# A nanobody against a plasmid stabilization system protein

The target was a plasmid stabilization system protein.

Target sequence: MQKGMLFLIPYGVMAVNDFKERYTKDFLKDLKKIKSDFSLQERLKSKIQEILKNPYHYKSLRNVLKNRRRTHISSFVLIFEVIDSEGVVAFHVFKHHDEVY

Starting nanobody, numbered sequentially along the chain: QVQLQESGGGLVQAGGSLRLSCAASGYTDSILREGWYRQAPGKEREFVAAINFLGNTKYADSVKGRFTISRDNAKNTVYLQMNSLKPEDTAVYYCAASDSLVGGFDYWGQGTQVTVSS

Backbone model:
């Protein structure tokens, strides 16, 4: 699927809700820990696609992490950040909830 | 800002083998998936095989059991080992790469010709 199709009207934008994804090094390290869990990986990929279509649906964290949002897949917590100015969602954490606090 | 360079294409008889290489340069640390596509004359480009940074692989049904994708992380190189080649495998083979876990591929090589004669 092609990312982000946008047509412009002179004073308005009819935006397609497709953000670009970015994966932090910490997030990729988290994924290496589940490399043998194919079912969890597939559910994660599906959730990432849902998030990229509507990242604001998800609950914001508090305080210094207020630009980050979270959801979960089974017992795992997925934490990401919406960077509006770049049209990007940055994925930071995918860990079992006991490891996240 | 990833550049991809294919090599290893050529003419081979049916039943033979060929190994394609794809060397990546530039922002290679961000690459999460790599793959091979092919395009025969008059046809659309079609998926052949892919490998991700975890080592998971996918293959088109038409090549399963005959083709193997692998990666040498030290060389930033992906290989496509093609065995039991058939005339219908004749195509230009393109290397592709993505910095995403999902969706299509963003970076493409120039292609290498594989011709399988009977």
């Amino acid at each position: 699927m092609q990312k982000g199709m946008l047509f412009l009207i002179p004073y308005g934008v009819m935006a397609v809700n497709d953000f670009k994804e970015r994966y932090t090094k910490d997030f990729l390290k988290d994924l290496k820990k589940i490399k043998s869990d194919f079912s969890l990986q597939e559910r994660l990929k599906s959730k990432i696609q849902e998030i990229l279509k509507n990242p604001y649906h998800y609950k914001s964290l508090r305080n210094v992490l207020k630009n980050r949002r979270r959801t979960h897949i089974s017992s795992f917590v997925l934490i990401f950040e919406v960077i509006d100015s770049e049209g990007v969602v940055a994925f930071h954490v995918f860990k079992h909830h006991d490891e996240v606090y | 800002q990833v550049q991809l360079q294919e090599s290893g294409g050529g003419l081979v008889q049916a039943g033979g083998s060929l190994r394609l290489s794809c060397a990546a340069s530039g922002y290679t640390d961000s690459i999460l998936r790599e793959g091979w596509y092919r395009q025969a004359p008059g046809k659309e480009r079609e998926f052949v095989a892919a490998i991700n940074f975890l080592g998971n692989t996918k293959y088109a049904d038409s090549v399963k059991g005959r083709f193997t994708i692998s990666r040498d992380n030290a060389k930033n190189t992906v290989y496509l080992q093609m065995n039991s080649l058939k005339p219908e495998d004749t195509a230009v083979y393109y290397c592709a790469a993505s910095d995403s876990l999902v969706g299509g591929f963003d970076y493409w090589g120039q292609g290498t010709q594989v011709t399988v004669s009977s």

All structures and effects on binding below came from computation and are best read as plausible estimates, since none was measured.

## CDR2 and the target's helices

Asparagine in place of the binder's Lys58 was a probable improvement. Neither side chain at this CDR2 position kept a steady contact with the target, so the contacts did not explain the gain. One possibility was that removing a positive charge helped near a target surface rich in lysine. The mutant became the incumbent, the best design so far, and Asn58 was carried forward.

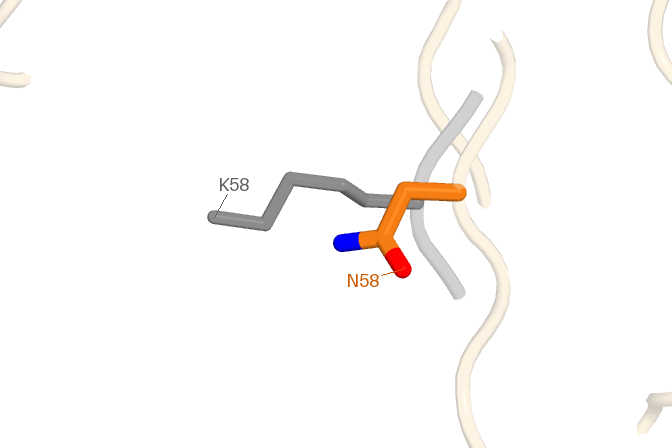
Asparagine in place of Lys58, with the old side chain gray and the new one orange; target residues, blue in the close-ups, are too distant to appear here. Dashes in these pictures mark polar contacts in a single prediction; the text follows the consensus of the predictions, so the two can differ.

Put simply, aspartate in place of Phe53 together with tryptophan in place of Val102 was predicted to make the binder stick far less tightly. In the incumbent, Phe53 of CDR2 lay against the target's Leu28, Leu31 and Lys32, while Val102 of CDR3 rested on the helical residues Lys45 and Gln49. The mutant could not be placed reliably on the target. A charge beside two leucines or a bulky ring at the valine's site could each have been responsible.

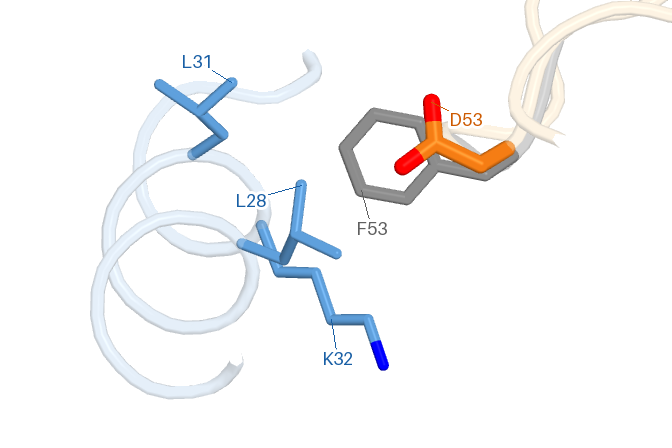
Aspartate in place of Phe53, overlaid on the incumbent's pose beside target Leu28, Leu31 and Lys32.

The binder with aspartate in place of both Leu54 and Asn56 was predicted to underperform the incumbent by a wide margin. Leu54 had packed against the target's Lys32 and Lys35, and Asn56 had touched Phe38 and hydrogen-bonded to Gln41. No dependable binding arrangement emerged. Acids might seem natural partners for lysines, but a lysine also offers a long hydrocarbon stem, which was probably what the leucine used.

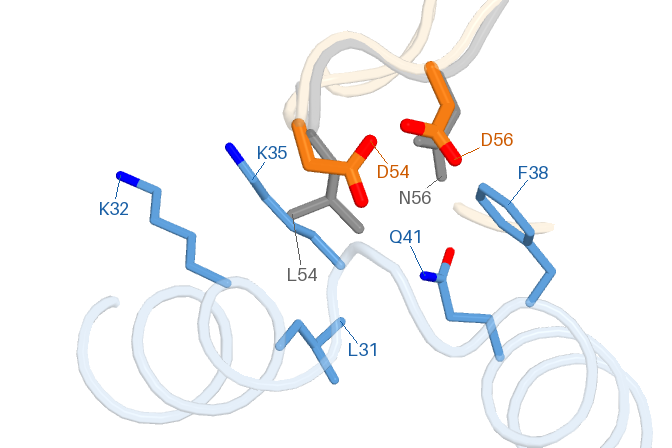
Aspartates in place of Leu54 and Asn56, overlaid on the incumbent's pose near target Lys32, Lys35, Phe38 and Gln41.

## The CDR3 loop and position 56

With tyrosine in place of Ser100, predicted affinity went down sharply. This CDR3 serine had sat against Glu21, on a strand of the target, and formed a hydrogen bond with it. The mutant's position on the target was left uncertain. Losing a small hydroxyl partner for the glutamate may have mattered, as may the difficulty of fitting a ring into the loop as it then stood.

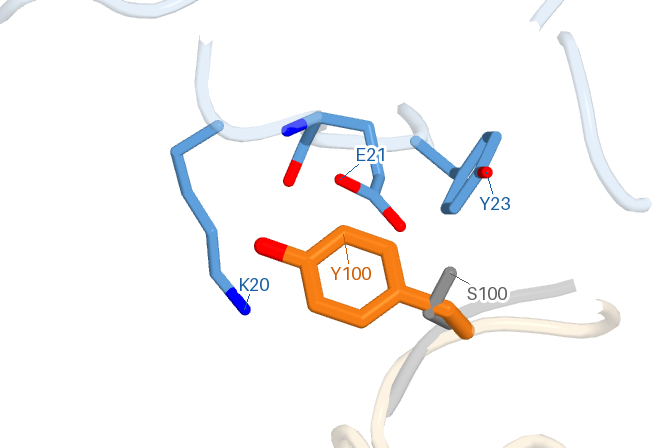
Tyrosine in place of Ser100, overlaid on the incumbent's pose near target Lys20, Glu21 and Tyr23.

Phenylalanine in place of both Leu101 and Val102 was a probable severe impairment. The binder's Leu101 had leaned on the target's Tyr23, and Val102 on Lys45 and Gln49. The modelling gave no trustworthy complex for the mutant. Both replacements kept the loop hydrophobic, which suggested a problem of size or shape, though neither ring could be blamed individually.

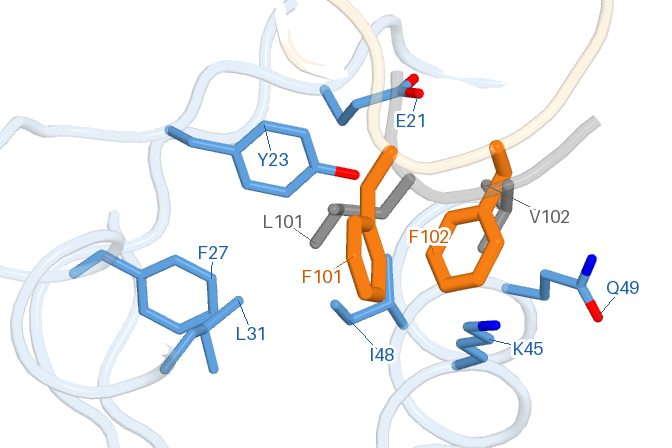
Phenylalanines in place of Leu101 and Val102, with target residues including Tyr23, Leu31, Lys45 and Gln49.

Tyrosine in place of Asn56 made the binder stick less tightly in the prediction. The ring kept the contact with the target's Phe38 and reached Glu42, both packing against it and forming a hydrogen bond. The binder's Leu54 also picked up contacts with Leu31 and Gln41. However, the hydrogen bond from position 56 to Gln41 was gone, and the added contacts apparently did not make up for it.

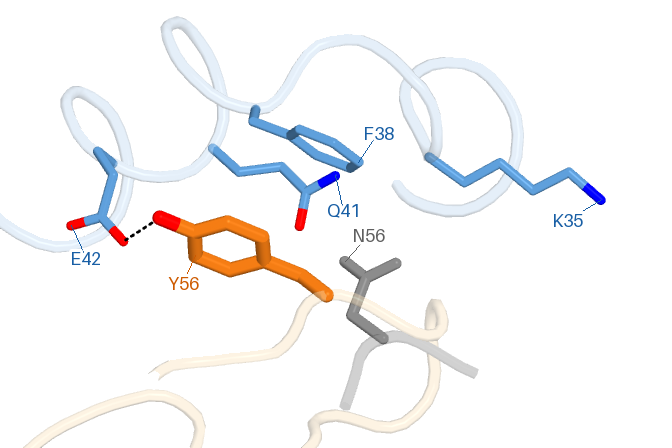
Tyrosine in place of Asn56, with target Lys35, Phe38, Gln41 and Glu42.

The binder with proline in place of Leu101 was expected to fall far short of the incumbent. Where the leucine had met the target's Tyr23, no reliable contacts could be assigned to the proline. Proline has a shorter reach, restricts the backbone and lacks an amide hydrogen, any of which might have unsettled CDR3.

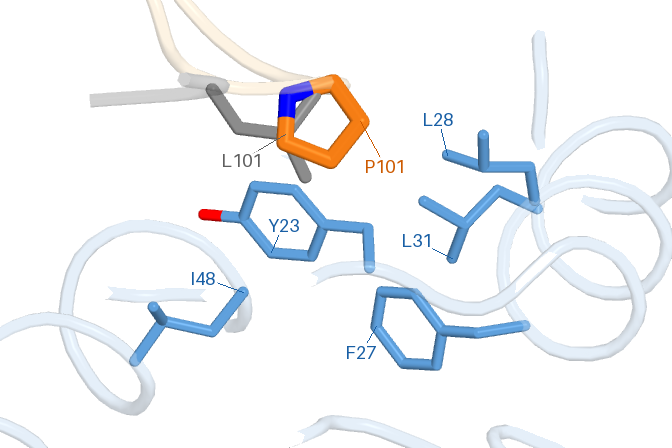
Proline in place of Leu101, with target residues including Tyr23, Phe27, Leu28 and Leu31.

## Side chains at positions 53 to 56, 101 and 102

With leucine in place of Phe53 and histidine in place of Leu54, computed affinity dropped steeply. The original CDR2 pair had covered the target's Leu28, Leu31, Lys32 and Lys35, whereas the mutant found no convincing placement. The replacements made one side chain smaller and the other more polar, so either could have weakened the packing.

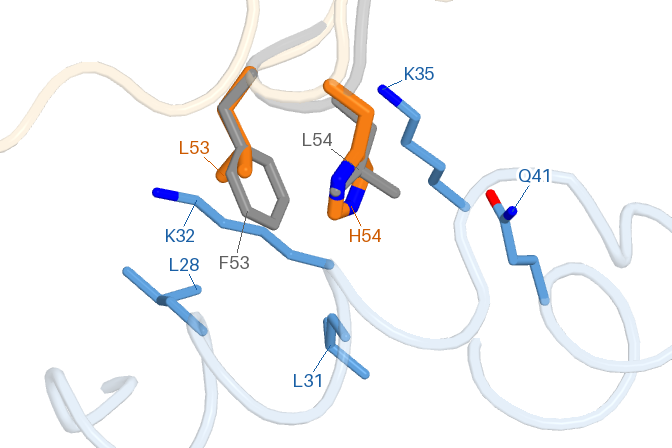
Leucine in place of Phe53 and histidine in place of Leu54, overlaid on the incumbent's pose near target Leu28, Leu31, Lys32 and Lys35.

Leucine in place of Phe53, on its own, was also a probable severe impairment. The phenylalanine's fit against the target's Leu28, Leu31 and Lys32 gave way to an unresolved binding mode. This replacement was thus enough to account for the preceding result, leaving the effect of histidine unknown. Hydrophobicity alone did not seem sufficient here, and the broad, flat ring was probably needed to span the helix surface.

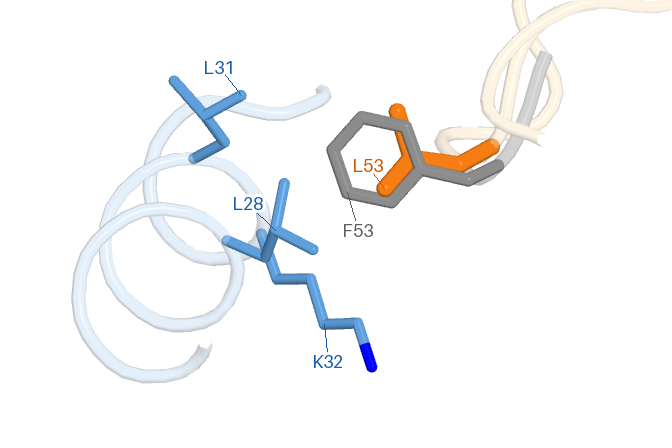
Leucine in place of Phe53, with target Leu28, Leu31 and Lys32.

Put simply, aspartate in place of Asn56 was predicted to loosen the binder's grip greatly. Asparagine had touched the target's Phe38 and hydrogen-bonded to Gln41, but the mutant could not be positioned with confidence. The two side chains are almost the same shape, so the likely cause was chemical: aspartate gives up the amide's hydrogen-bond donor and brings a negative charge next to an aromatic ring. The earlier double aspartate mutant therefore said little about position 54.

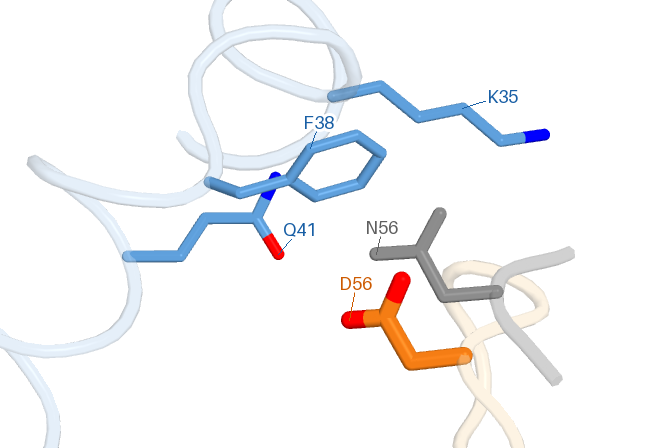
Aspartate in place of Asn56, with target Lys35, Phe38 and Gln41.

The binder with methionine in place of Leu101 and tyrosine in place of Val102 was predicted to trail the incumbent badly. The original residues had met the target's Tyr23, Lys45 and Gln49, and no credible arrangement succeeded them. Crowding by an aromatic ring at 102 was again plausible, but again a second replacement prevented a firm conclusion.

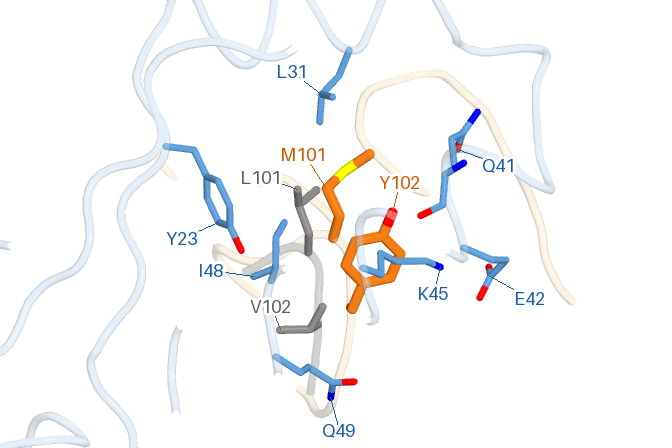
Methionine in place of Leu101 and tyrosine in place of Val102, overlaid on the incumbent's pose near target Tyr23, Lys45, Ile48 and Gln49.

With aspartate in place of Val102, expected affinity fell heavily. Valine had packed against the target's Lys45 and Gln49, and the mutant had no well-defined place on the target. The prospect of a salt bridge to the lysine evidently did not help. The site seemed to call for a nonpolar group, and stripping water from a carboxylate there would be costly.

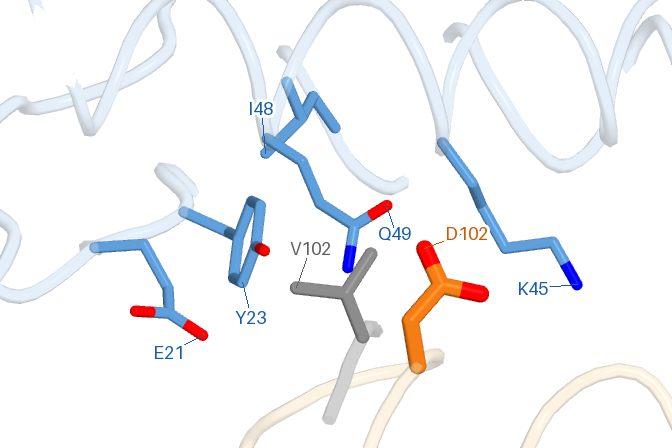
Aspartate in place of Val102, overlaid on the incumbent's pose near target Glu21, Lys45, Ile48 and Gln49.

Isoleucine in place of Asn56 was a probable impairment, though milder than aspartate had been. It still touched the target's Phe38 but could not hydrogen-bond to Gln41. Taken with tyrosine and aspartate, this suggested that the position tolerated uncharged side chains better than an acid, and did best with an amide able to pair with the glutamine.

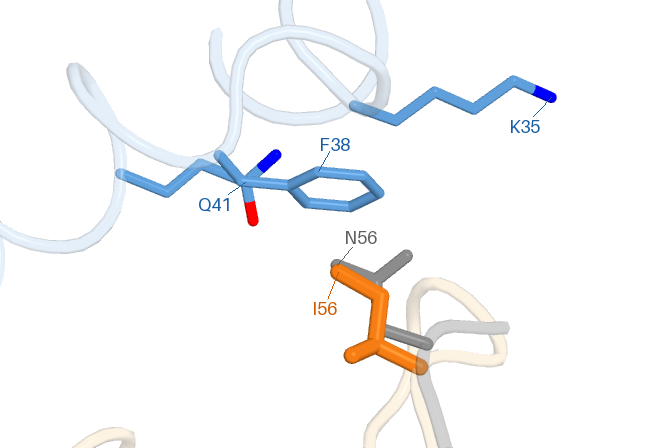
Isoleucine in place of Asn56, with target Lys35, Phe38 and Gln41.

## CDR3 between the strand and the helix

Tyrosine in place of Ser100 together with serine in place of Gly103 was predicted to make the binder stick more tightly. Tyr100 packed against the target's Glu21 without the old serine's hydrogen bond. Ser103, at a position that had made no steady contact, bonded to Glu21 through both its backbone and its side chain. The binder's Leu101 and Val102 each gained a backbone hydrogen bond to Glu21 as well, and Val102 now also reached the target's Ile48.

The same tyrosine had fared very poorly alone, so its effect depended on position 103. Ser103 may have taken over as the glutamate's hydroxyl partner and settled the loop around it. Serine was never tried alone, so whether the tyrosine added anything remained open. This mutant became the incumbent, and both replacements were carried forward.

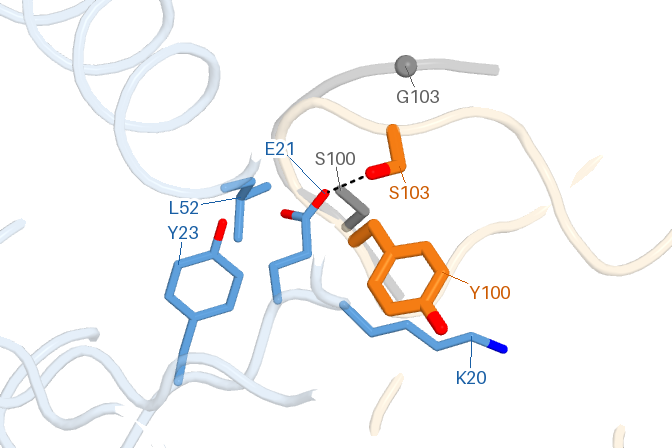
Tyrosine in place of Ser100 and serine in place of Gly103, with target Lys20, Glu21, Tyr23 and Leu52.

The binder with glutamine in place of Val102 was predicted to underperform the new incumbent by a long way. Valine had nestled against the target's Lys45, Ile48 and Gln49 while its backbone bonded to Glu21. The mutant's placement was unreliable. Glutamine carries no charge, so its length or polarity was the likelier mismatch with the surface around Ile48.

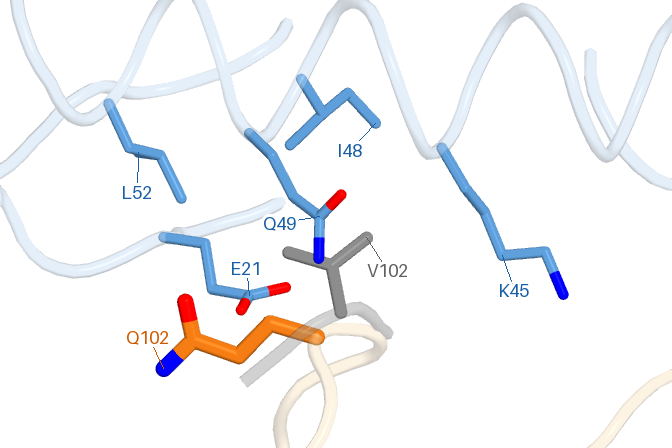
Glutamine in place of Val102, overlaid on the incumbent's pose near target Glu21, Lys45, Ile48 and Gln49.

With asparagine in place of Tyr100 and tyrosine in place of Val102, modelled affinity went down greatly. Tyr100 had covered the target's Glu21, and Val102 had linked that residue to the helix bearing Lys45, Ile48 and Gln49. No settled complex was obtained. The result fitted the other mutants with a ring at 102, but could not show how much the loss of Tyr100 mattered.

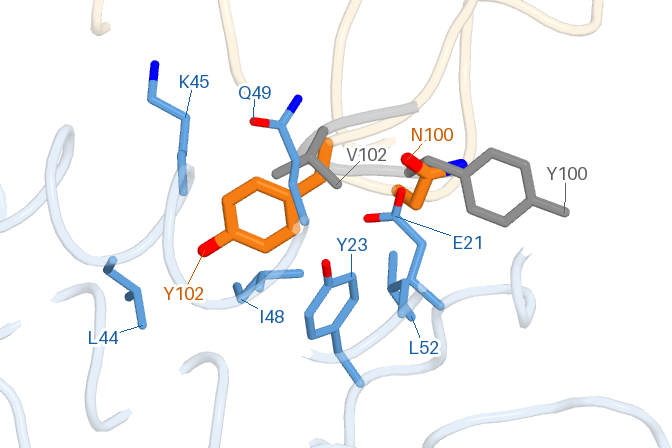
Asparagine in place of Tyr100 and tyrosine in place of Val102, overlaid on the incumbent's pose near target Glu21, Tyr23, Lys45 and Ile48.

Methionine in place of Leu101 was a probable severe impairment. Like leucine, it packed against the target's Tyr23 and kept the backbone hydrogen bond to Glu21, so the contacts did not account for the drop. Perhaps the flexible, unbranched chain filled the space less snugly.

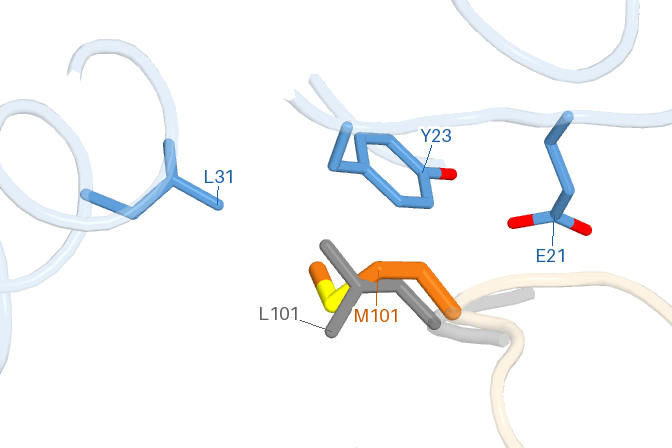
Methionine in place of Leu101, with target Glu21, Tyr23 and Leu31.

Put simply, serine in place of Val102 was expected to make the binder hold on far less tightly. Valine's contacts with the target's Glu21, Lys45, Ile48 and Gln49 had no reliable counterpart in the mutant. Serine is too small to crowd the site, so the common thread with aspartate and glutamine appeared to be the loss of compact nonpolar packing.

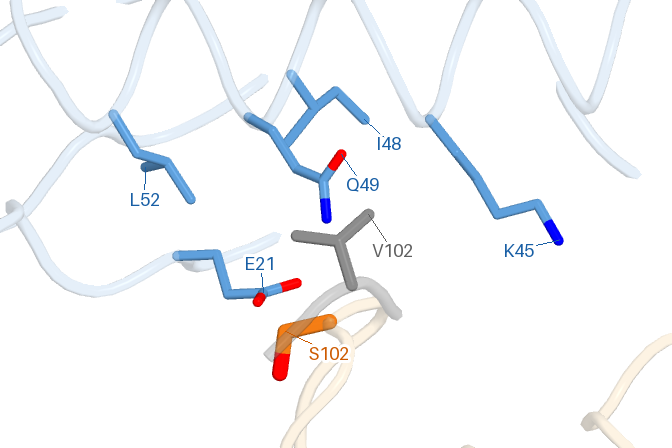
Serine in place of Val102, overlaid on the incumbent's pose near target Glu21, Lys45, Ile48 and Gln49.

The binder with asparagine in place of Leu101 was predicted to lag far behind the incumbent. Leucine had touched the target's Tyr23 and bonded to Glu21 through its backbone, whereas the mutant's binding mode stayed in doubt. Asparagine branches like leucine but is polar. Together with proline and methionine, it suggested that this position needed both leucine's shape and its hydrophobicity.

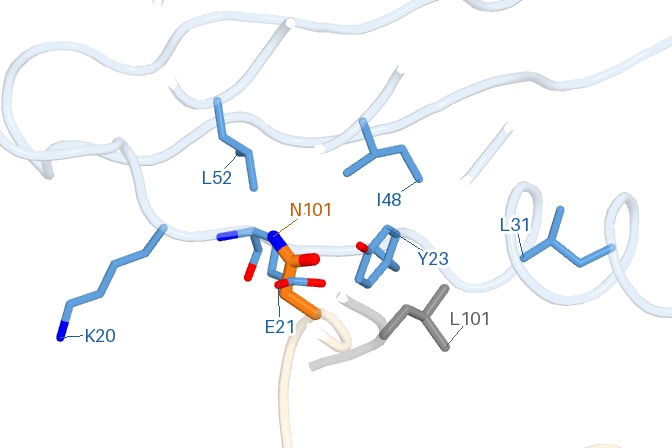
Asparagine in place of Leu101, overlaid on the incumbent's pose near target Glu21, Tyr23, Leu31 and Ile48.

## The interface as a whole

The best design overall carried asparagine in place of Lys58, tyrosine in place of Ser100 and serine in place of Gly103. It was predicted to bind far better than the starting nanobody, although confidence in its modelled interface was only moderate.

Final sequence: QVQLQESGGGLVQAGGSLRLSCAASGYTDSILREGWYRQAPGKEREFVAAINFLGNTNYADSVKGRFTISRDNAKNTVYLQMNSLKPEDTAVYYCAASDYLVSGFDYWGQGTQVTVSS

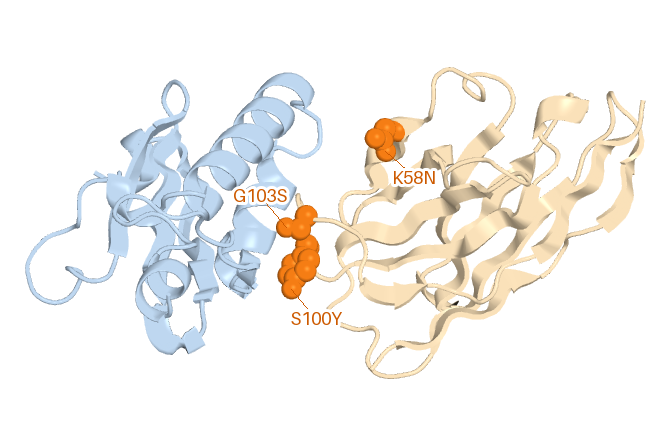
The final complex, with the target pale blue, the binder pale orange and the side chains that differ from the start as orange spheres.

The predictions favored a binder that combined closely fitted hydrophobic side chains with hydrogen bonds to the target's Glu21. On the helix bearing Leu28, Leu31 and Lys32, they favored the aromatic ring of the binder's Phe53. It was flanked by Leu54, which reached the target's Lys35, and by Leu32 of CDR1, which touched Tyr23 and Leu28; neither leucine was tested alone. Beside the target's Phe38 and Gln41, the neutral amide of Asn56 was preferred. Away from direct contact, asparagine did better than lysine at 58.

In CDR3, the predictions favored leucine at 101 against the target's Tyr23 and a compact, nonpolar valine at 102 against Lys45, Ile48 and Gln49. The backbone of positions 101 to 103 and the hydroxyl of Ser103 held Glu21, and tyrosine at 100 was favored only in the company of that serine.

The predictions argued against aspartate at 56 or 102, polar side chains at 101 or 102, proline at 101, and even conservative replacements such as leucine at 53 or methionine at 101. Aromatic rings at 102 also looked risky, though they were only tried alongside other replacements.